# Tuning a nanobody against a NuiA-like nuclease inhibitor

The starting design is a 118-residue nanobody (VHH) that the model cannot seat with confidence on its target, a sugar-non-specific nuclease inhibitor NuiA-like protein from Hymenobacteraceae. No experiment stands behind the structures or binding outcomes described here; all are predictions.

Target sequence: MPSSLQQLEQAVQGLWFISESESALEPFSLPAGTSLETEADFLKAIGVTGQPVEQVTLPYFFRNMVRQDQEDPAQQAIAQRFIALQQWLETNLQEVRVYRVGQIQIQAYVVGKTTEGAWLGLKTTLIET

Starting nanobody: ELQLVESGGGLVQAGGSLTVSCAASGFTLSTFFTHWSRQAPGKERELVATITSAGGTGYADTVKGRFTISRDNAKNTLYLQMNSLKPEDTAMYYCARLVFKKGLSSYWGQGTQVTVSG

Here is the predicted structure of the unmutated complex.
């Protein structure tokens, strides 16, 4: 059985989060024992200061990627991959949340807790003007 | 004004090869997710090939090993090289760019007809 990290790597291979830009989704992790009780805890965990941070839900973060349009086969193909990815994250991780760090050029982190207590997920970049 | 103009379609014998082109204007092709899709008579439009801004490619199973998507950034042009053509490849071929405006959707060219005889 591939590890959760290997499964995530396979799930996002060739997959791009599309905003006003395109960005790969890259596996992301934090050590077991990392506290993420607050948004400030998350910024501390990734070594970032002086940036705004916003927490959103996973369904909200993926809302534009999972929309299905039967007349647009490229959009539909991307949506199917993101639907499967969202389901995998929700099934395999606990306490899934999304942190959006910065403005205009946003670093987005999807993180959830493994059974071992580590944080596993994905990071990507958005452009929102 | 955004434009995508396909060309290079035509009649070709089964087993033959053809390259279709898509000239883009009003935007830089290499900064966007772009694709070729096709629509055969009486069928729904289907995805054929994709290329990301970084150059990563993807293909429908029905064309893998036979078709190659590429682009020439200096000419701002997207290509689809089609080899080992079959009658079932007969379709109107469209290039498109994904657009982010209240979600993802494609901006389509007008299409170029490919007809495979025999």
């Amino acid at each position: 059985m591939p590890s959760s990290l290997q499964q995530l790597e396979q799930a996002v291979q060739g997959l791009w989060f599309i905003s006003e830009s395109e960005s790969a989704l890259e596996p992301f992790s934090l050590p077991a024992g990392t506290s993420l009780e607050t948004e400030a805890d998350f910024l501390k965990a990734i070594g970032v200061t002086g940036q705004p941070v916003e927490q959103v839900t996973l369904p909200y973060f993926f809302r534009n990627m999972v929309r299905q349009d039967q007349e647009d086969p490229a959009q539909q193909a991307i949506a199917q991959r993101f639907i499967a990815l969202q389901q995998w994250l929700e099934t395999n991780l606990q306490e899934v949340r999304v942190y959006r760090v910065g403005q205009i050029q946003i670093q987005a982190y999807v993180v959830g807790k493994t059974t071992e207590g580590a944080w596993l997920g994905l990071k990507t970049t958005l452009i929102e003007t | 004004e955004l434009q995508l103009v396909e060309s290079g379609g035509g009649l070709v014998q089964a087993g033959g090869s053809l390259t279709v082109s898509c000239a883009a204007s009003g935007f830089t092709l290499s900064t966007f997710f772009t694709h070729w899709s096709r629509q055969a008579p009486g069928k729904e439009r289907e995805l054929v090939a994709t290329i990301t801004s970084a150059g990563g490619t993807g293909y429908a199973d029905t064309v893998k090993g036979r078709f190659t998507i590429s682009r020439d950034n200096a000419k701002n042009t997207l290509y689809l090289q089609m080899n080992s053509l079959k009658p079932e490849d007969t379709a109107m071929y469209y290039c498109a760019r994904l657009v982010f405006k209240k979600g993802l959707s494609s901006y389509w060219g007008q299409g170029t007809q490919v007809t495979v005889s025999g």

Residues are numbered sequentially along each chain, not by an antibody scheme. Every replacement is made in the binder, whose recognition loops are CDR1, CDR2 and CDR3. Each variant is built from and compared with the parent, meaning the best design so far.

## 1. L98H

Leucine 98 in CDR3 becomes histidine. With the parent's placement unsettled, the leucine has no known partners. Per the model, L98H probably lowers affinity for the target.

The variant has no reliable pose either, so contacts cannot explain the loss. A polar ring may be a poor substitute for a nonpolar, aliphatic side chain here. L98 stays.

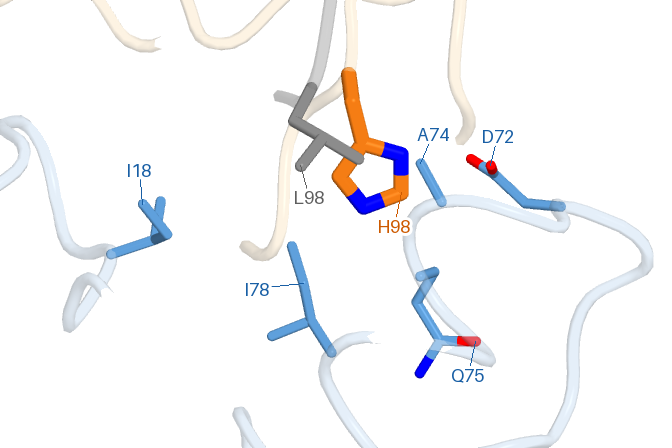
L98H is shown with the old side chain in gray, the new one in orange, and target residues I18, D72, A74, Q75 and I78 in blue. Only one of the repeated predictions is pictured each time, with dashes for its possible hydrogen bonds; the discussion ignores those that don't recur across predictions.

## 2. F32W/S53A

This pair enlarges an aromatic residue in CDR1 and removes a hydroxyl in CDR2. Neither old residue has contacts that can be assigned. If F32W/S53A is introduced, binding is predicted to weaken.

The binder's placement remains uncertain, and the effects of the two replacements cannot be separated. Neither is kept.

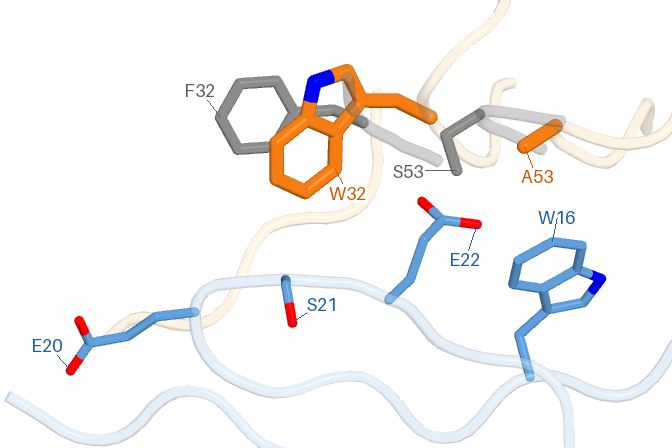
F32W/S53A is shown with target residues W16, E20, S21 and E22.

## 3. L98Y

The CDR3 leucine, still without defined partners, now becomes tyrosine. In the L98Y variant, predicted recognition of the target is poorer than in the parent.

Again there is no dependable interface to inspect. Histidine and tyrosine both bring flat rings with polar groups, so their shared result suggests that an aliphatic shape suits this position better. Leucine is retained.

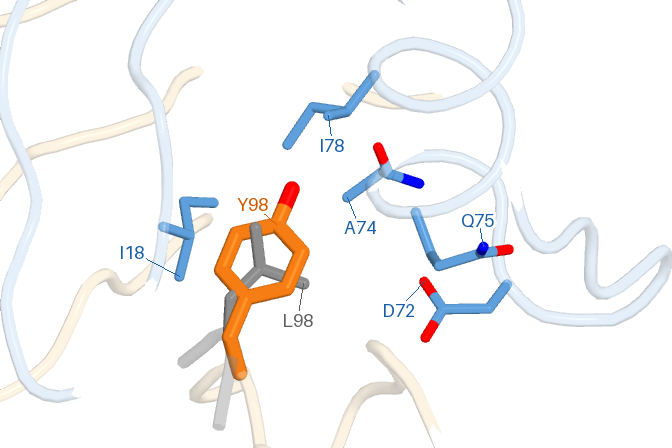
L98Y is shown with target residues I18, D72, A74, Q75 and I78.

## 4. F32I/S53I

F32 in CDR1 and S53 in CDR2, whose partners remain unknown, both become isoleucine, which is branched and nonpolar. The model indicates that F32I/S53I probably reduces affinity.

No trustworthy pose emerges. Both pairs tried at these positions remove the phenylalanine and the serine hydroxyl, and either loss could matter. The parent is unchanged.

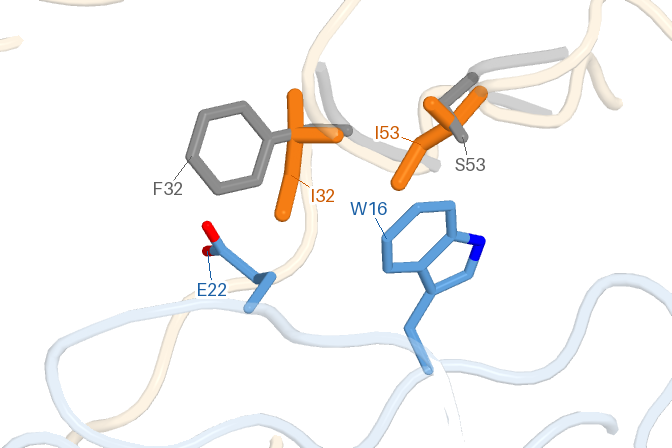
F32I/S53I is shown with target W16 and E22, with the old binder laid onto the new pose.

## 5. T52I

Threonine 52 in CDR2 has no assignable contacts. Isoleucine keeps its branching but exchanges the hydroxyl for more hydrocarbon. With T52I in the binder, binding is expected to stay about the same.

The model can place this variant, and I52 rests against target W16. An aliphatic side chain is a reasonable partner for an indole ring, but the contact brings no clear advantage in this background, so the parent keeps threonine.

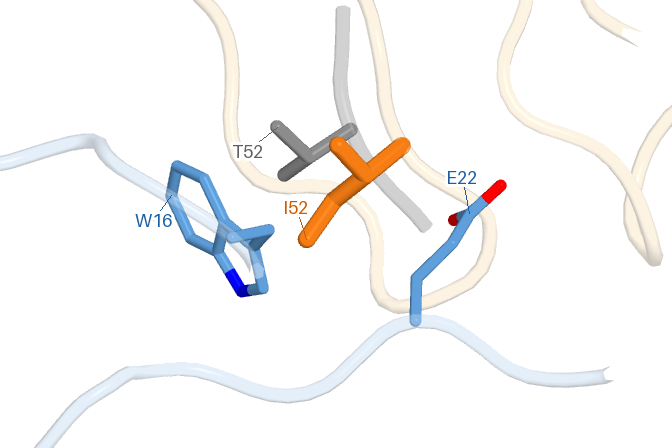
T52I is shown with target residues W16 and E22.

## 6. H35Y

Histidine 35 in CDR1, also without established partners, becomes the longer tyrosine. In the H35Y variant, modelled recognition is about equal to the parent's.

Y35 forms a hydrogen bond to target D72 and lies against target A74. Both histidine and tyrosine offer a ring and a hydrogen-bond donor, which may let them serve similarly beside a carboxylate. H35 remains.

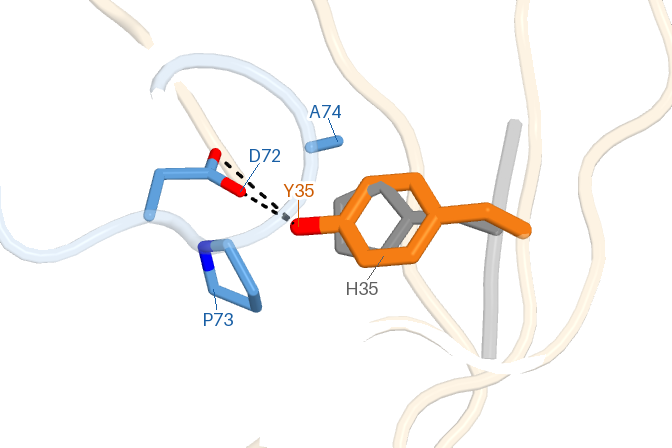
H35Y is shown with target residues D72, P73 and A74.

## 7. T52F/S53E

Two small CDR2 residues, neither with defined contacts, give way to an aromatic ring and a negative charge. According to the model, T52F/S53E probably lowers affinity.

The variant cannot be positioned reliably. Bulk at 52, charge at 53 or both could be responsible, and the pair is dropped.

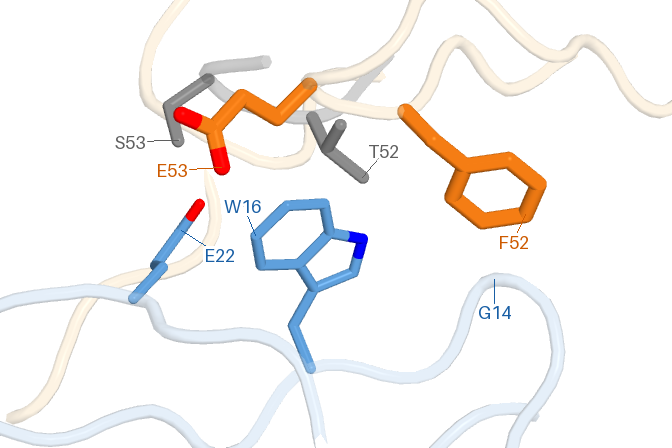
T52F/S53E is shown with target residues G14, W16 and E22.

## 8. L104G

Leucine 104 in CDR3, with no known partner, loses its side chain to become glycine. If L104G is introduced, binding is predicted to improve.

The binder now takes a well-defined position, with a backbone hydrogen bond between G104 and target R67. Glycine permits backbone angles that other residues resist, so it may let CDR3 bend to meet this target loop. Simply removing the leucine's bulk could also help. L104G becomes the parent.

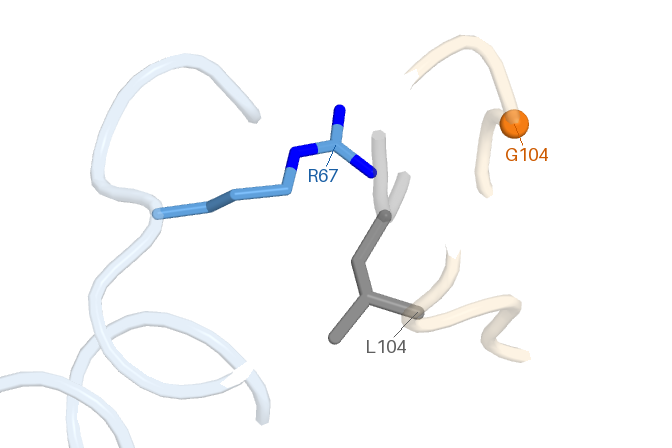
L104G is shown with target R67, with the old binder laid onto the new pose.

## 9. G103W

The neighboring CDR3 glycine, which only grazes target R67, becomes tryptophan. In the G103W variant, predicted recognition is far poorer than in the parent.

The model can no longer settle on a pose. The indole may not fit beside the target loop, or CDR3 may need glycine's flexibility here. A residue can evidently matter while making little contact, and G103 stays.

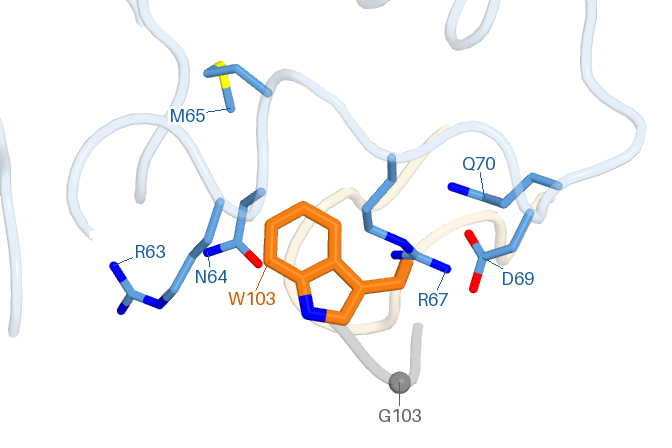
G103W, laid onto the parent's pose, is shown with target residues R63, N64, M65, R67, D69 and Q70.

## 10. S53T/K102H

In CDR2, S53 makes backbone and side-chain hydrogen bonds with target E22, while K102 in CDR3 shares a backbone hydrogen bond with target N64. They become threonine and histidine, respectively. Per the model, S53T/K102H probably lowers affinity sharply.

The placement becomes uncertain. Threonine's extra methyl group could disturb the bonding to target E22, or histidine could unsettle CDR3, but this variant cannot distinguish the two. Both are discarded.

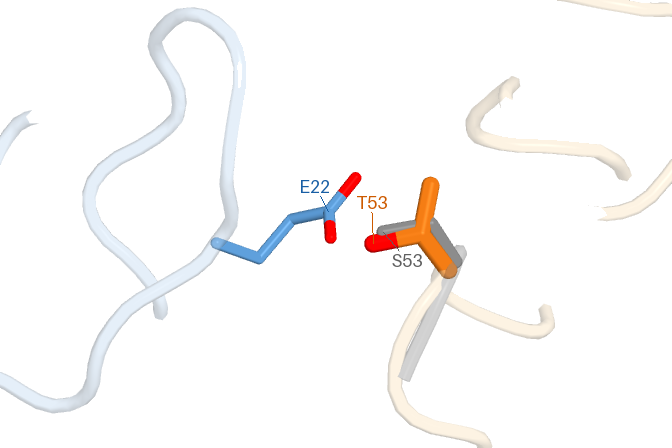
S53T is shown with target E22, with the variant laid onto the parent's pose.

## 11. T52I

In the parent carrying L104G, T52 of CDR2 only brushes target E22. If T52I is introduced here, binding is expected to improve.

I52 packs against target W16 and E22, plausibly covering the indole and the glutamate's hydrocarbon portion better than threonine can. Elsewhere, binder F100 loses its packing with target Q75, and binder G104 its backbone bond with target R67.

The same replacement is neutral in variant 5, which suggests that its value depends on L104G first helping to seat the binder. The parent is now T52I/L104G.

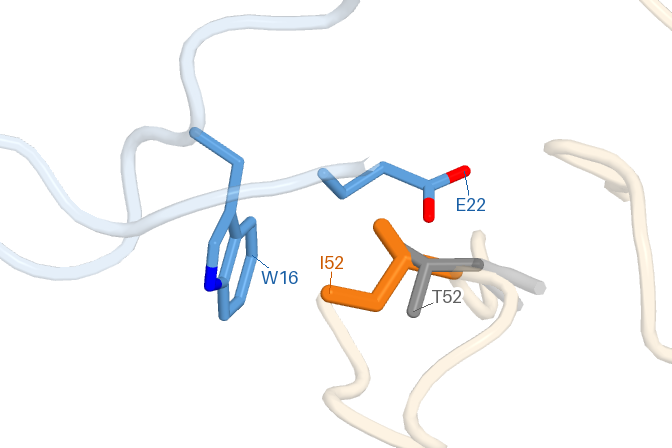
T52I is shown with target residues W16 and E22.

## 12. F33L

F33 in CDR1 rests against target I18, A74 and I78, a nonpolar patch formed by a strand and a helix. Leucine is smaller but still hydrophobic. In the F33L variant, computed recognition roughly matches the parent's.

L33 makes only light contact with those residues and target E22, and binder F100 loses its backbone bond with target R67. The thinner contacts do not explain the level result, though leucine may preserve enough nonpolar character. The parent keeps F33.

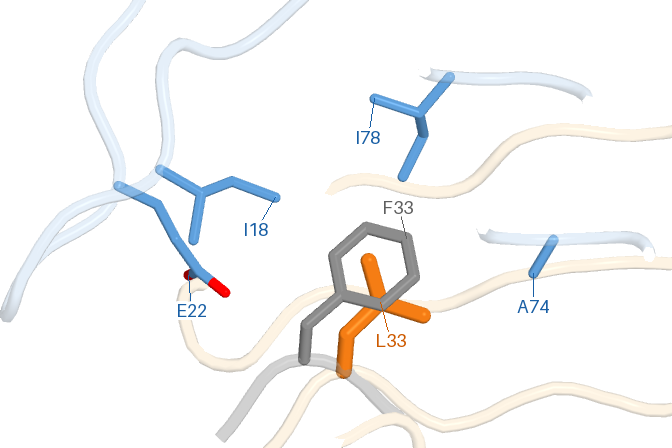
F33L is shown with target residues I18, E22, A74 and I78.

## 13. K102F/G104H

In CDR3, K102 now lightly touches target N64 and R67, and G104 skims target R67 and Q70. Both receive rings, phenylalanine and histidine respectively. The model suggests that K102F/G104H probably causes a large drop in affinity.

No reliable pose survives. Putting a side chain back at 104 may undo the benefit of glycine, but losing the flexible, charged lysine could be just as costly. Neither replacement is carried forward.

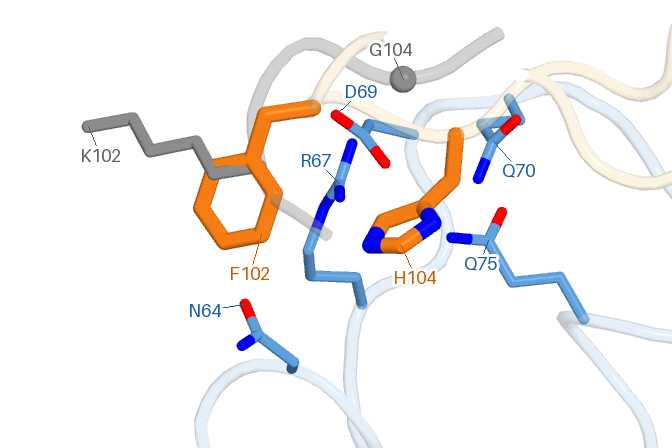
K102F/G104H, laid onto the parent's pose, is shown with target residues N64, R67, D69, Q70 and Q75.

## 14. K102H

K102, with its glancing contacts to target N64 and R67, is now replaced alone. With histidine at this CDR3 position, binding is predicted to weaken greatly.

The binder again lacks a settled placement. K102H could therefore account for variant 10, although the parent differs and S53T remains untested alone. Every variant with a ring at 102 fares badly, suggesting a need for lysine's slender chain or its charge. K102 stays.

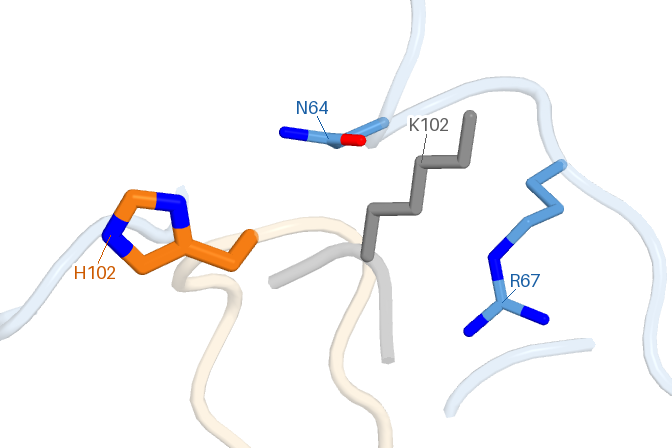
K102H is shown with target residues N64 and R67.

## 15. G56A/F100I

G56 in CDR2 has no consistent target contact and gains a methyl group. F100 in CDR3, which packs against target I18, M65 and I78 and shares a backbone hydrogen bond with target R67, becomes isoleucine. In the G56A/F100I variant, predicted recognition is greatly improved over the parent.

A56 now meets target W16, and I100 keeps the phenylalanine's contacts while adding target N64. Binder K102 gains packing against target R63, and binder G104 recovers its backbone bond with target R67, although binder L98 no longer packs against target D72 and A74.

The smaller isoleucine may let CDR3 settle closer, while alanine extends the nonpolar cover on target W16. Neither is tested alone, so the credit belongs to the pair, and both enter the parent.

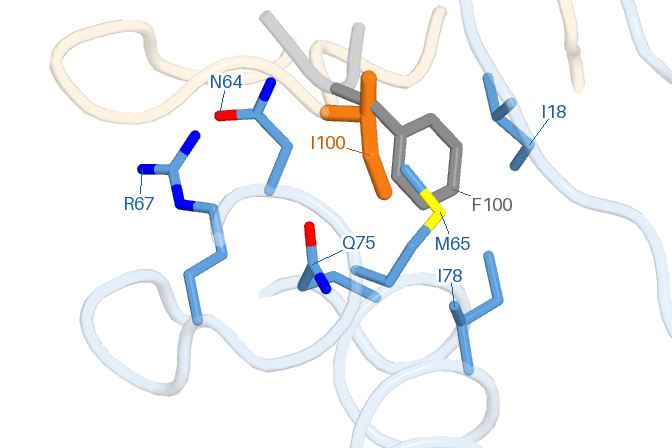
F100I is shown with target residues I18, N64, M65, R67, Q75 and I78.

## 16. F33W

F33 in CDR1, now lying against target I18 and I78, grows to tryptophan. Per the model, F33W probably lowers affinity.

W33 keeps those partners and also reaches target W16 and E22, but binder K102 loses its packing against target R63 and R67. The larger ring may shift the binder, gaining local contact at CDR3's expense. Since the smaller leucine is tolerated in an earlier parent, this position may have an upper size limit. F33 is retained.

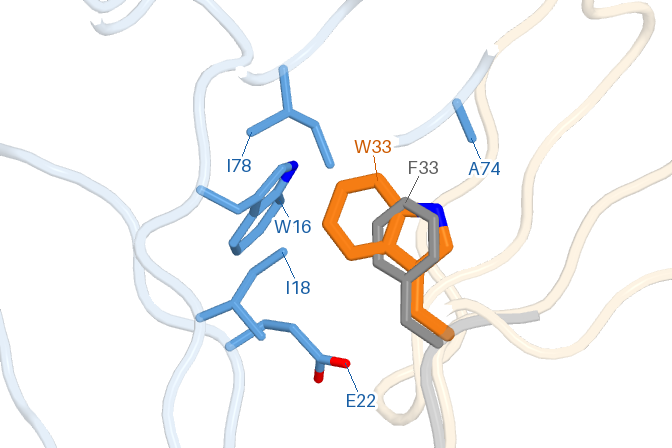
F33W is shown with target residues W16, I18, E22, A74 and I78.

## The resulting design and what the target wants

The best design overall is T52I/G56A/F100I/L104G. It has a confidently modelled interface and is predicted to bind far better than the starting nanobody.

Final sequence: ELQLVESGGGLVQAGGSLTVSCAASGFTLSTFFTHWSRQAPGKERELVATIISAGATGYADTVKGRFTISRDNAKNTLYLQMNSLKPEDTAMYYCARLVIKKGGSSYWGQGTQVTVSG

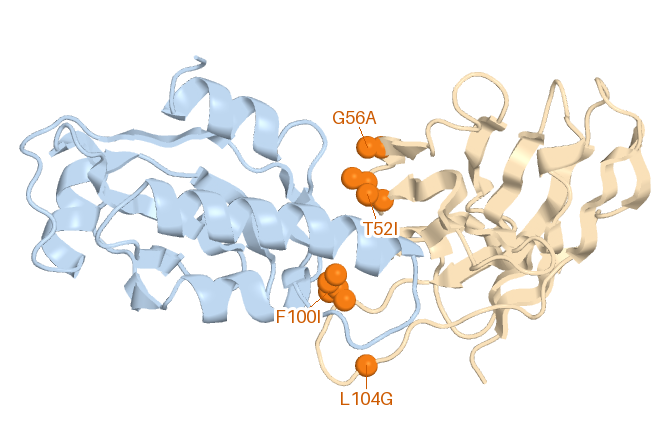
The whole final complex is shown with the target in pale blue, the binder in pale orange and the side chains that differ from the start as orange spheres.

The predictions favor a CDR3 that follows the target through backbone hydrogen bonds, linking binder residues 99 to 102, 104 and 106 with the stretch containing target N64, R67 and Q70. They prefer lysine at 102 and glycine at 103 and 104.

They also favor moderately sized nonpolar side chains. Binder I100 and F33 cover target I18 and I78, binder I52 and A56 meet target W16, and binder L98 lies against target Q75. Hydrogen-bond donors face the acidic residues: binder S53 pairs with target E22, and binder H35 and S106 with target D72. The binder's framework adds L47 and W108 around target P73.

What the predictions discourage is mostly added bulk in the binder: rings at 98, 102 or 103, tryptophan at 33 and leucine at 104. Replacements at 32 and 53 also look unfavorable, though they are tested only in pairs. Extra contacts appear worthwhile only when CDR3 keeps its fit along the target loop.